Biochemist: The target is the 3'(2'),5'-bisphosphate nucleotidase CysQ from Sulfobacillus: MTEWKVLAQGALDAVKAARAEILTIMKRVYEVQYKNDRSPVTEADMASQAVLIEKLHQVDPSIPVVSEELKTIDYDTRLTWPRLWMVDPLDGTKEFVRGNGEFTINVALIENHQAVIGVIDWPVGDITYMAIKNEGAYRLEKTGSIRLHSHSFSNPANVVISRSHRQSEIDWVRRSQIAIRSIDYVGSALKFCRIAEGRDDVYPRLTPNMEWDSAAGHILVAEAGGQVVDFLGHPLQYNKPDLHNEGFVAVGDWAAWREYFVRQGTFSK

The starting nanobody, numbered sequentially like the target, is: DVQLQESGGGLVQAGGSLRLSCAASGSVSRISAMGWWRQAPGKEREFVARIFSSGLTFLADSVKGRFTISIDSAENTLALQMNRLKPEDTAVYYCFAFADDEYWGQGTQVTVSS

Here is the predicted structure of the unmutated complex.
Amino acid sequence: MTEWKVLAQGALDAVKAARAEILTIMKRVYEVQYKNDRSPVTEADMASQAVLIEKLHQVDPSIPVVSEELKTIDYDTRLTWPRLWMVDPLDGTKEFVRGNGEFTINVALIENHQAVIGVIDWPVGDITYMAIKNEGAYRLEKTGSIRLHSHSFSNPANVVISRSHRQSEIDWVRRSQIAIRSIDYVGSALKFCRIAEGRDDVYPRLTPNMEWDSAAGHILVAEAGGQVVDFLGHPLQYNKPDLHNEGFVAVGDWAAWREYFVRQGTFSK
Amino acid sequence: DVQLQESGGGLVQAGGSLRLSCAASGSVSRISAMGWWRQAPGKEREFVARIFSSGLTFLADSVKGRFTISIDSAENTLALQMNRLKPEDTAVYYCFAFADDEYWGQGTQVTVSS
């Protein structure tokens, strides 16, 4: 078994344990027991992080963890690391509060500024998404494992965007000469999962987010046949001096979408 | 688009039982969660119960042990079995569903007399 396969199994075990903590806390969301300023979402976030750090440390204590809920380590230090875990313990906090179930746990292994392992756990769906560089993308559920393939290029296209903001993304799709077959609004890293499963074709995001929001989804999409690029047309990189993404578009069928973007001049102006 | 139609409300004496139903129609294949909220006169709408397509359920503390939520996925019909009803359960009960958007029913009145 390759070193990445061992690390990926460890990440899978970690997200399963974190899922259990989040679901326990979610069962309490509708109780009237919180009398201080701590919210159920903060409790879920911190419990998930604690379990993830513990489990990932047990897998390999030499691999540092960068997480939304930890203080940021400066770039001079992070640059010396040959690899790191990039973690979002609870992605989709608005959806957690709403109770629509569109929240995930995201874990990625970063080497040489690229995601090489990605695990996205969807607690209420009882599904885990996993990818290892050069090994493919998979959906793991009770009934078994399914290899994922993005949808072949299609224009008109199925578009997926965030529930929290949508007009700038729709405008971008129009300016890019992409006809819209459908638009779905989905929270969290589940949008990357939709691309990797072939349910949607294009996921644009024009507002900044953090690297831990996209790293696991990026490798998942890439291993399913797609790609995640910035608005210069370059694949996103990770462990940058600034851990923000300025914006991106995720697509299925990268070979065809890349040719289409070149032909349209999407990123040249 | 999803359309929701509630039924089963009415008047019942304290200690009695009622079963609410909510039929979903339209674009139902994308429903990820369904549930019930209620609103008593002069009060804010409050959560009662939720069920996800995976079968995972959540109930408000005030109704645990008395109410049961279930869904017939073949019929796309949500049910709320309400046992040991109390006057405090008097409210308009609203069915909701999450799919591509949030969808709400028109509400059904439940009145529990002492």

Structural biologist: All the structures and binding changes here are computational predictions, not measurements.

Biochemist: Take F52→L with F58→A in the binder's CDR2. F52 lies against target M26, G99, N100, G101 and V124, and F58 against M26, K27 and Y30. Is the mutant expected to bind less well than the parent?

Structural biologist: Yes, weaker binding is predicted, and the model cannot place the mutant reliably. Losing both rings probably leaves the surface around target M26 poorly covered. We keep the parent.

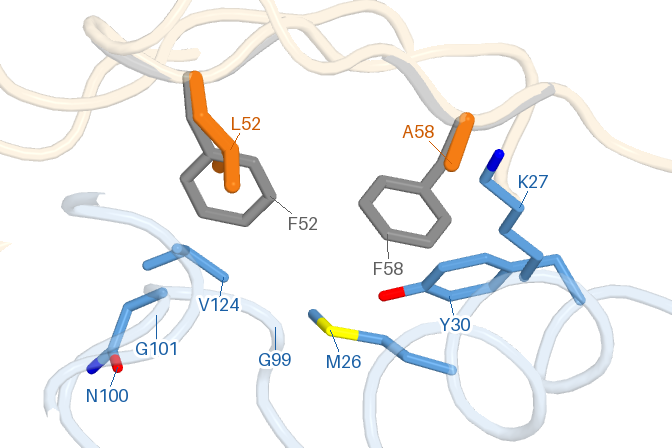
F52→L and F58→A overlaid on the parent's pose near target M26, Y30 and V124, with old side chains gray, new ones orange and target residues blue. In every panel, a dashed line is a polar contact in that particular model; a bond that most other predictions lack is treated as absent in the text.

Biochemist: Binder R30, in CDR1, forms a salt bridge with target D184. S54, in CDR2, hydrogen-bonds to the target's V124 backbone and touches G125. Is R30→E with S54→I worth it?

Structural biologist: Probably not; binding is predicted to fall, with no dependable pose. Glutamate could repel target D184, and isoleucine has no hydroxyl for hydrogen bonding. Either might be responsible.

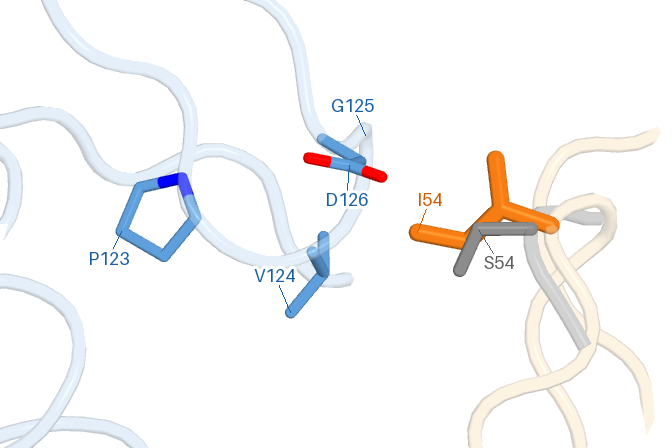
S54→I overlaid on the parent's pose near target V124 and G125.

Biochemist: Binder R50, in CDR2, hydrogen-bonds to target Y30 and the G99 backbone, while F98, in CDR3, rests on target N100. Is the R50→S, F98→D mutant predicted to be a poorer binder?

Structural biologist: Yes, it is predicted to be poorer, and its placement is uncertain. Two large side chains become small and polar, plausibly leaving gaps along the target's loop.

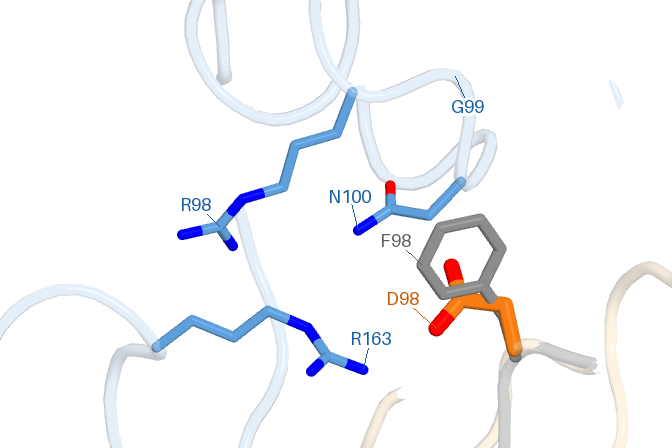
F98→D overlaid on the parent's pose near target R98, N100 and R163.

Biochemist: Is S54→T alone better, worse or the same? That serine sits by target V124 and G125.

Structural biologist: Better, by prediction, so this becomes the parent. Threonine keeps the hydrogen bond to the target's V124 backbone and packs against W122, V124 and G125, probably helped by its extra methyl. Elsewhere, binder D100 gains a salt bridge with target R163, while binder R30 loses its bridge to D184, which therefore seems dispensable.

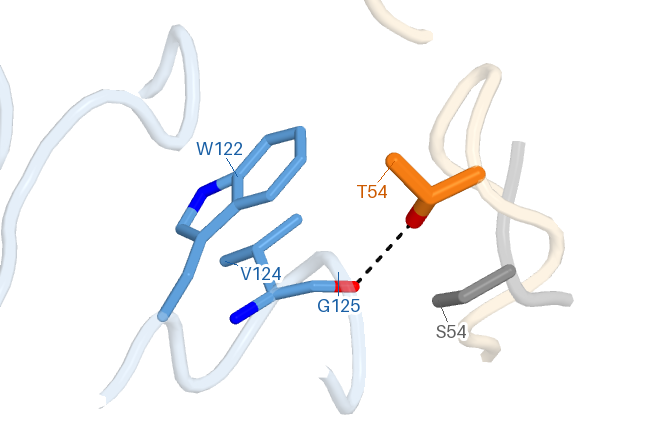
S54→T beside target W122, V124 and G125.

Biochemist: Which way does predicted binding move with A33→N and R50→L? Binder A33, in CDR1, has no steady contact; R50 now lies against target Y30 and bonds to the G99 backbone.

Structural biologist: Upward, in the prediction, and both mutations carry forward. N33 takes over hydrogen bonding to the target's G99 backbone, while L50 stays against Y30. Binder D61 gains a backbone hydrogen bond with target E31, and binder F52 loses touch with Y30. The pair may divide arginine's polar and nonpolar jobs, though neither can be credited alone.

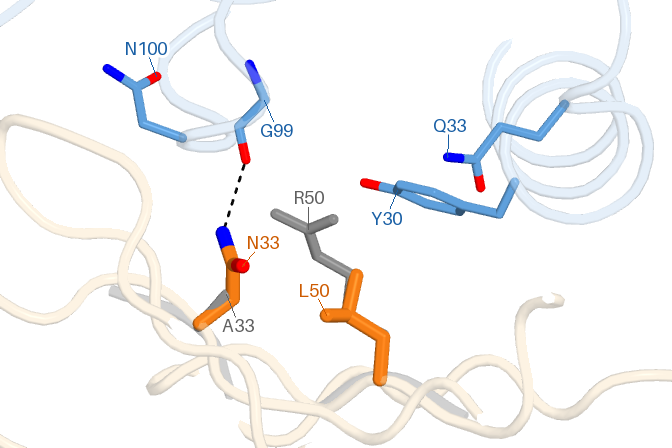
R50→L and A33→N beside target Y30, G99 and N100.

Biochemist: How would you classify T54→G with A99→S? Binder T54 contacts target W122, V124 and G125; A99, in CDR3, only grazes target R98.

Structural biologist: Strongly affinity-reducing, as modelled. G54 merely brushes target V124 and G125, and S99 hardly reaches R163. Losing threonine's packing and hydrogen bond is the likelier cause, although glycine may also loosen the loop.

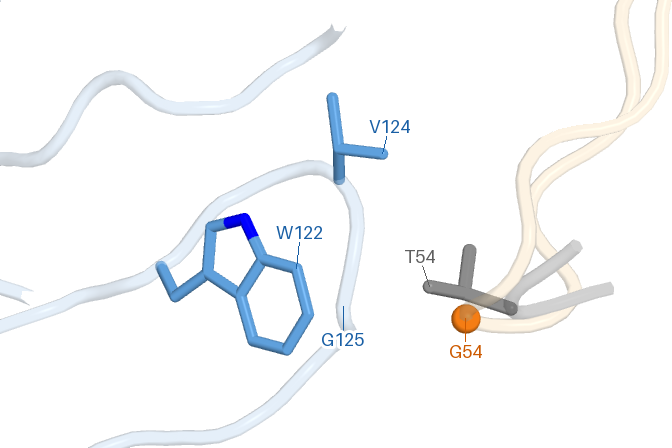
T54→G beside target W122, V124 and G125.

Biochemist: In CDR2, L56 touches target V124, and F58 covers target M26, K27 and Y30. Is L56→F with F58→Y expected to bind less well?

Structural biologist: Yes, much weaker binding is expected, and no convincing pose emerges. Both side chains grow, so crowding is possible, as is a cost for burying tyrosine's hydroxyl.

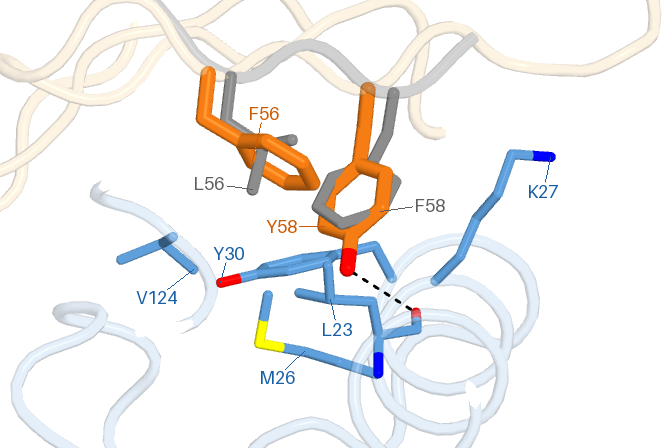
F58→Y and L56→F near target L23, M26, K27, Y30 and V124.

Biochemist: Is F58→L worth trying by itself, against that same target patch of M26, K27 and Y30?

Structural biologist: Probably not; predicted binding falls steeply, and the docking is unreliable. This single mutation shows that being hydrophobic is not enough here. The broad, flat ring probably covers the target's helix in a way that branched leucine cannot.

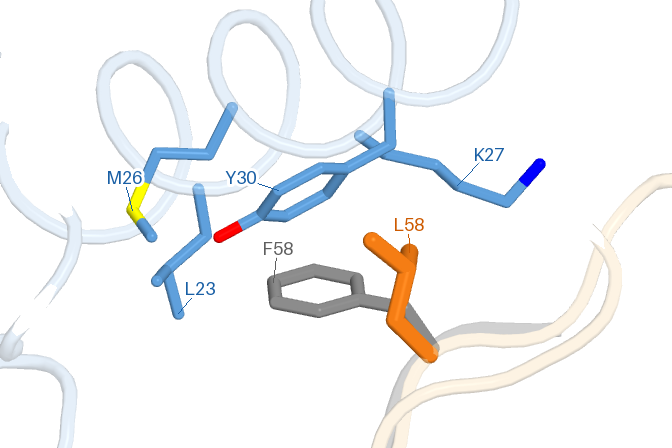
F58→L overlaid on the parent's pose near target M26, K27 and Y30.

Biochemist: Binder F52 now contacts target M26 and V124, and L59, also in CDR2, makes a backbone hydrogen bond with target K27. Is F52→V with L59→Y modelled as a poorer binder?

Structural biologist: Yes, far poorer in the model, with no trustworthy pose. Valine may be too short to span target M26 and V124. Tyrosine could in principle keep a backbone bond, but its bulk might also contribute.

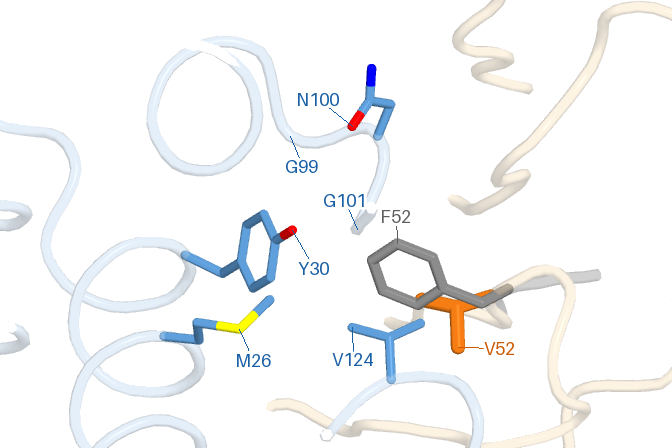
F52→V overlaid on the parent's pose near target M26, Y30 and V124.

Biochemist: And F52→L with L56→Y: better, worse or the same? Both parent residues touch target V124, and F52 also meets M26.

Structural biologist: Much worse, by prediction, and the model settles on no clear arrangement. Shrinking one side chain while enlarging its neighbor may spoil their shared fit around target V124.

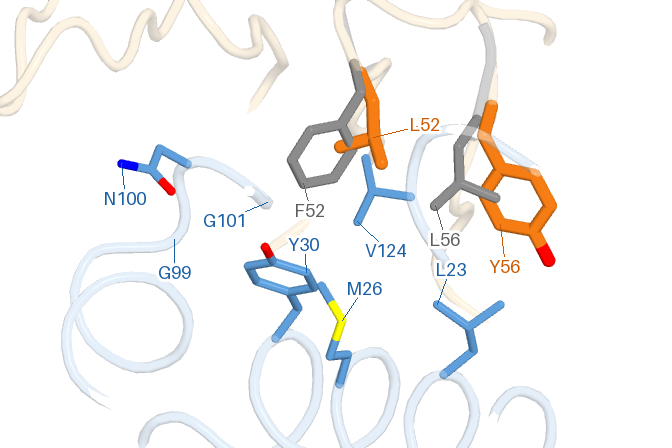
F52→L and L56→Y overlaid on the parent's pose near target M26 and V124.

Biochemist: Which direction for T54→R? The threonine nestles against target W122 and G125 and bonds to the V124 backbone.

Structural biologist: Downward: predicted binding deteriorates. Arginine touches target W122 and G125 and reaches I127, but gives up both the packing and the hydrogen bond at V124. Longer reach apparently does not make up for a short hydroxyl side chain seated close to the backbone.

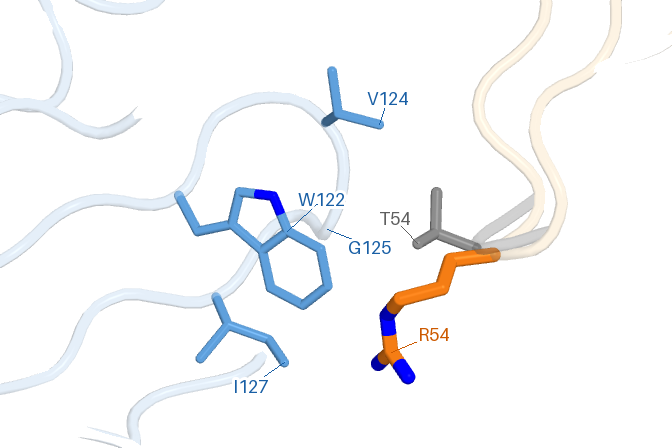
T54→R beside target W122, V124, G125 and I127.

Biochemist: Classify F52→S with F98→Q. Binder F52 spans target M26 and V124, while F98 now lies against target R98 and N100.

Structural biologist: It is predicted to be sharply affinity-reducing, with the pose in doubt. Rings offer broad faces to both nonpolar side chains and flat polar groups. Serine and glutamine presumably cover these patches less well, though their effects cannot be separated.

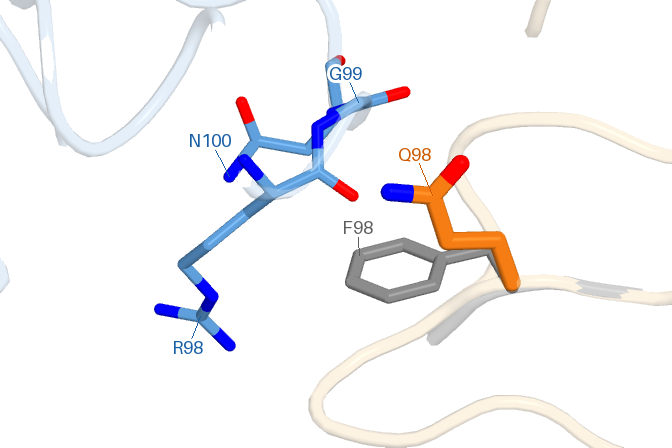
F98→Q overlaid on the parent's pose near target R98, G99 and N100.

Biochemist: Is L50→R with T54→G expected to bind less well than the parent? Binder L50 leans on target Y30, and T54 holds the W122, V124 and G125 patch.

Structural biologist: Yes, far weaker binding is predicted, without a reliable pose. Arginine 50 was tolerated in earlier parents, whereas both mutants with glycine 54 fare badly, so I suspect the glycine. Arginine might also compete with binder N33 for the target's G99 backbone.

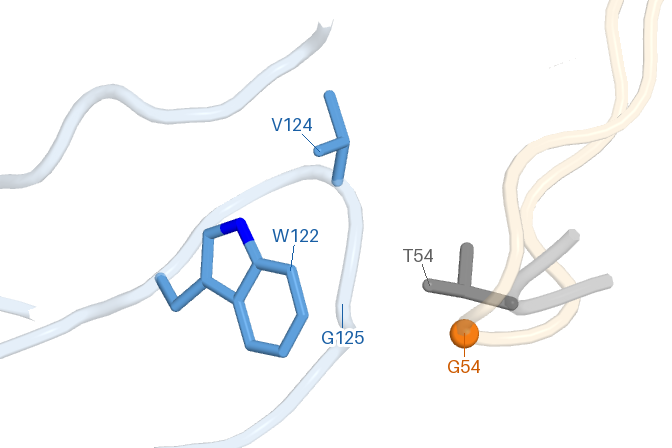
T54→G next to target W122, V124 and G125.

Biochemist: Is F58→I with F98→G worth it? Binder F58 meets target M26, K27 and Y30, and F98 meets target R98 and N100.

Structural biologist: Probably not; a large drop is predicted, and the placement is unclear. Isoleucine likely shares leucine's shortcomings at 58, while glycine removes the side chain at 98 altogether.

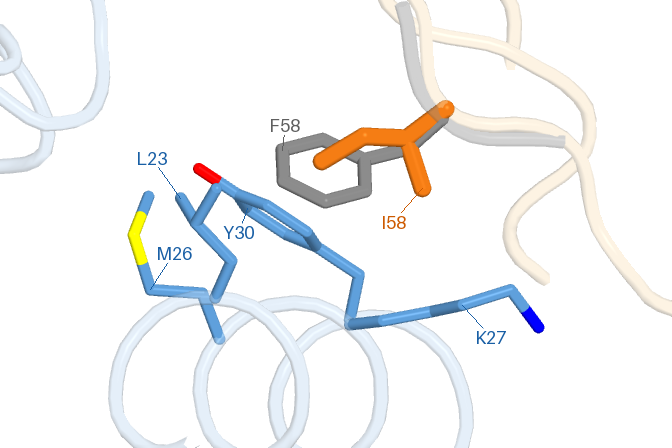
F58→I overlaid on the parent's pose near target M26, K27 and Y30.

Biochemist: Binder L59 bonds through its backbone to target K27, and D100, in CDR3, now only skims target R98. Is L59→D with D100→E predicted to be a poorer binder?

Structural biologist: No, it is predicted to be about equivalent, so the parent stays. D59 keeps the backbone bond, which suggests some freedom in that side chain. E100 forms a salt bridge with target R163, and binder F58 picks up target L23. Why these additions bring no gain is unclear from the contacts.

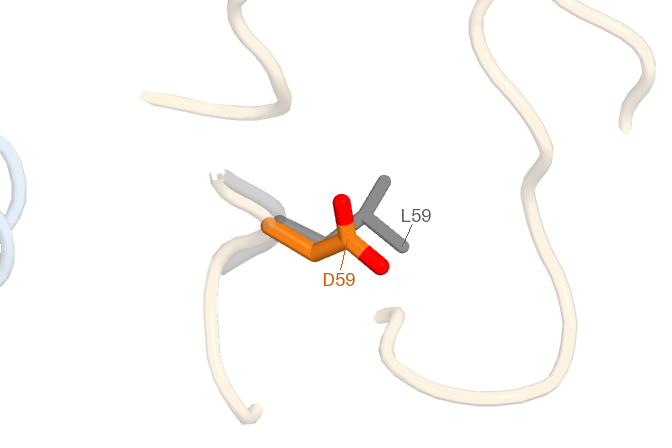
L59→D, with no target residue close enough to be drawn.

Biochemist: Is L59→S with F98→Y better, worse or the same? Binder L59 has that bond to target K27, and F98 rests against target R98 and N100.

Structural biologist: Better, the model predicts, making this the parent. Y98 keeps the same partners, while S59 only brushes target K27 and E31. Tyrosine preserves the ring and adds a hydroxyl that may suit these polar surroundings, but the contacts do not explain the gain or assign it to either mutation.

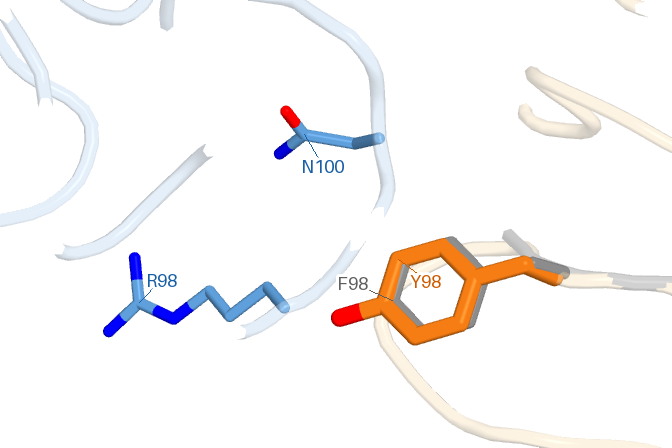
F98→Y beside target R98 and N100.

Biochemist: Which way with S53→T and S59→L? Binder S53, in CDR2, has no steady target contact, and S59 just grazes target K27 and E31.

Structural biologist: Upward: predicted binding improves, and both are kept. L59 restores the backbone hydrogen bond with target K27, while T53 still makes no lasting contact. The restored bond may help, or threonine may steady the loop; the pairing leaves that open.

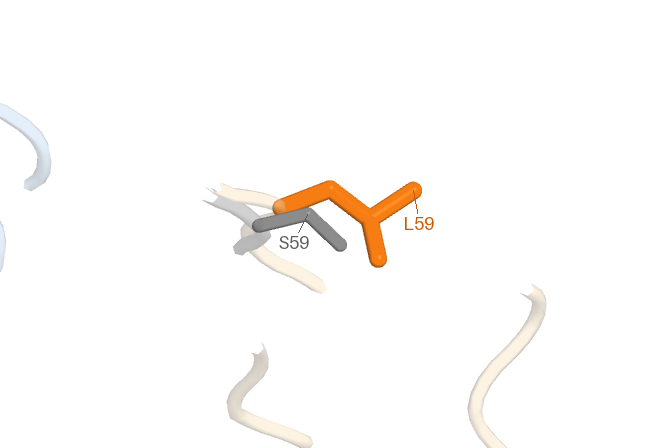
S59→L, with no target residue near enough to be drawn.

Biochemist: Which design comes out best overall?

Structural biologist: That latest mutant, carrying A33→N, R50→L, S53→T, S54→T and F98→Y. It is predicted to bind far better than the start, with a confidently modelled interface.

Its sequence is: DVQLQESGGGLVQAGGSLRLSCAASGSVSRISNMGWWRQAPGKEREFVALIFTTGLTFLADSVKGRFTISIDSAENTLALQMNRLKPEDTAVYYCFAYADDEYWGQGTQVTVSS

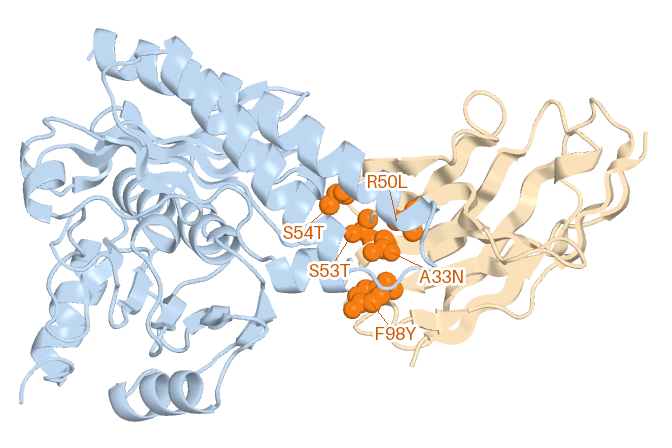
The whole final complex, with the target pale blue, the binder pale orange and side chains that differ from the start as orange spheres.

Biochemist: So what does this target want from a binder?

Structural biologist: The predictions favor a closely fitted, largely hydrophobic CDR2. That means phenylalanine at 58 against target M26, K27 and Y30, phenylalanine at 52 between M26 and V124, and leucine at 56 beside V124. At 54 they favor threonine, which both packs by target W122 and bonds to the V124 backbone. Binder L50, with framework W37 and F47, surrounds target Y30.

Around that core, they favor asparagine at 33 for the target's G99 backbone and an aromatic ring at 98 against target R98 and N100. Binder L59 and D61 add backbone bonds to target K27 and E31, and D61 and D100 form salt bridges with target K27 and R163, although an added salt bridge does not guarantee a predicted gain.

They disfavor leucine at 58 and arginine at 54, each on its own evidence. From paired mutations, and so less certainly, they also argue against glycine at 54, losing the rings at 52 or 98, and bulky aromatics at 56.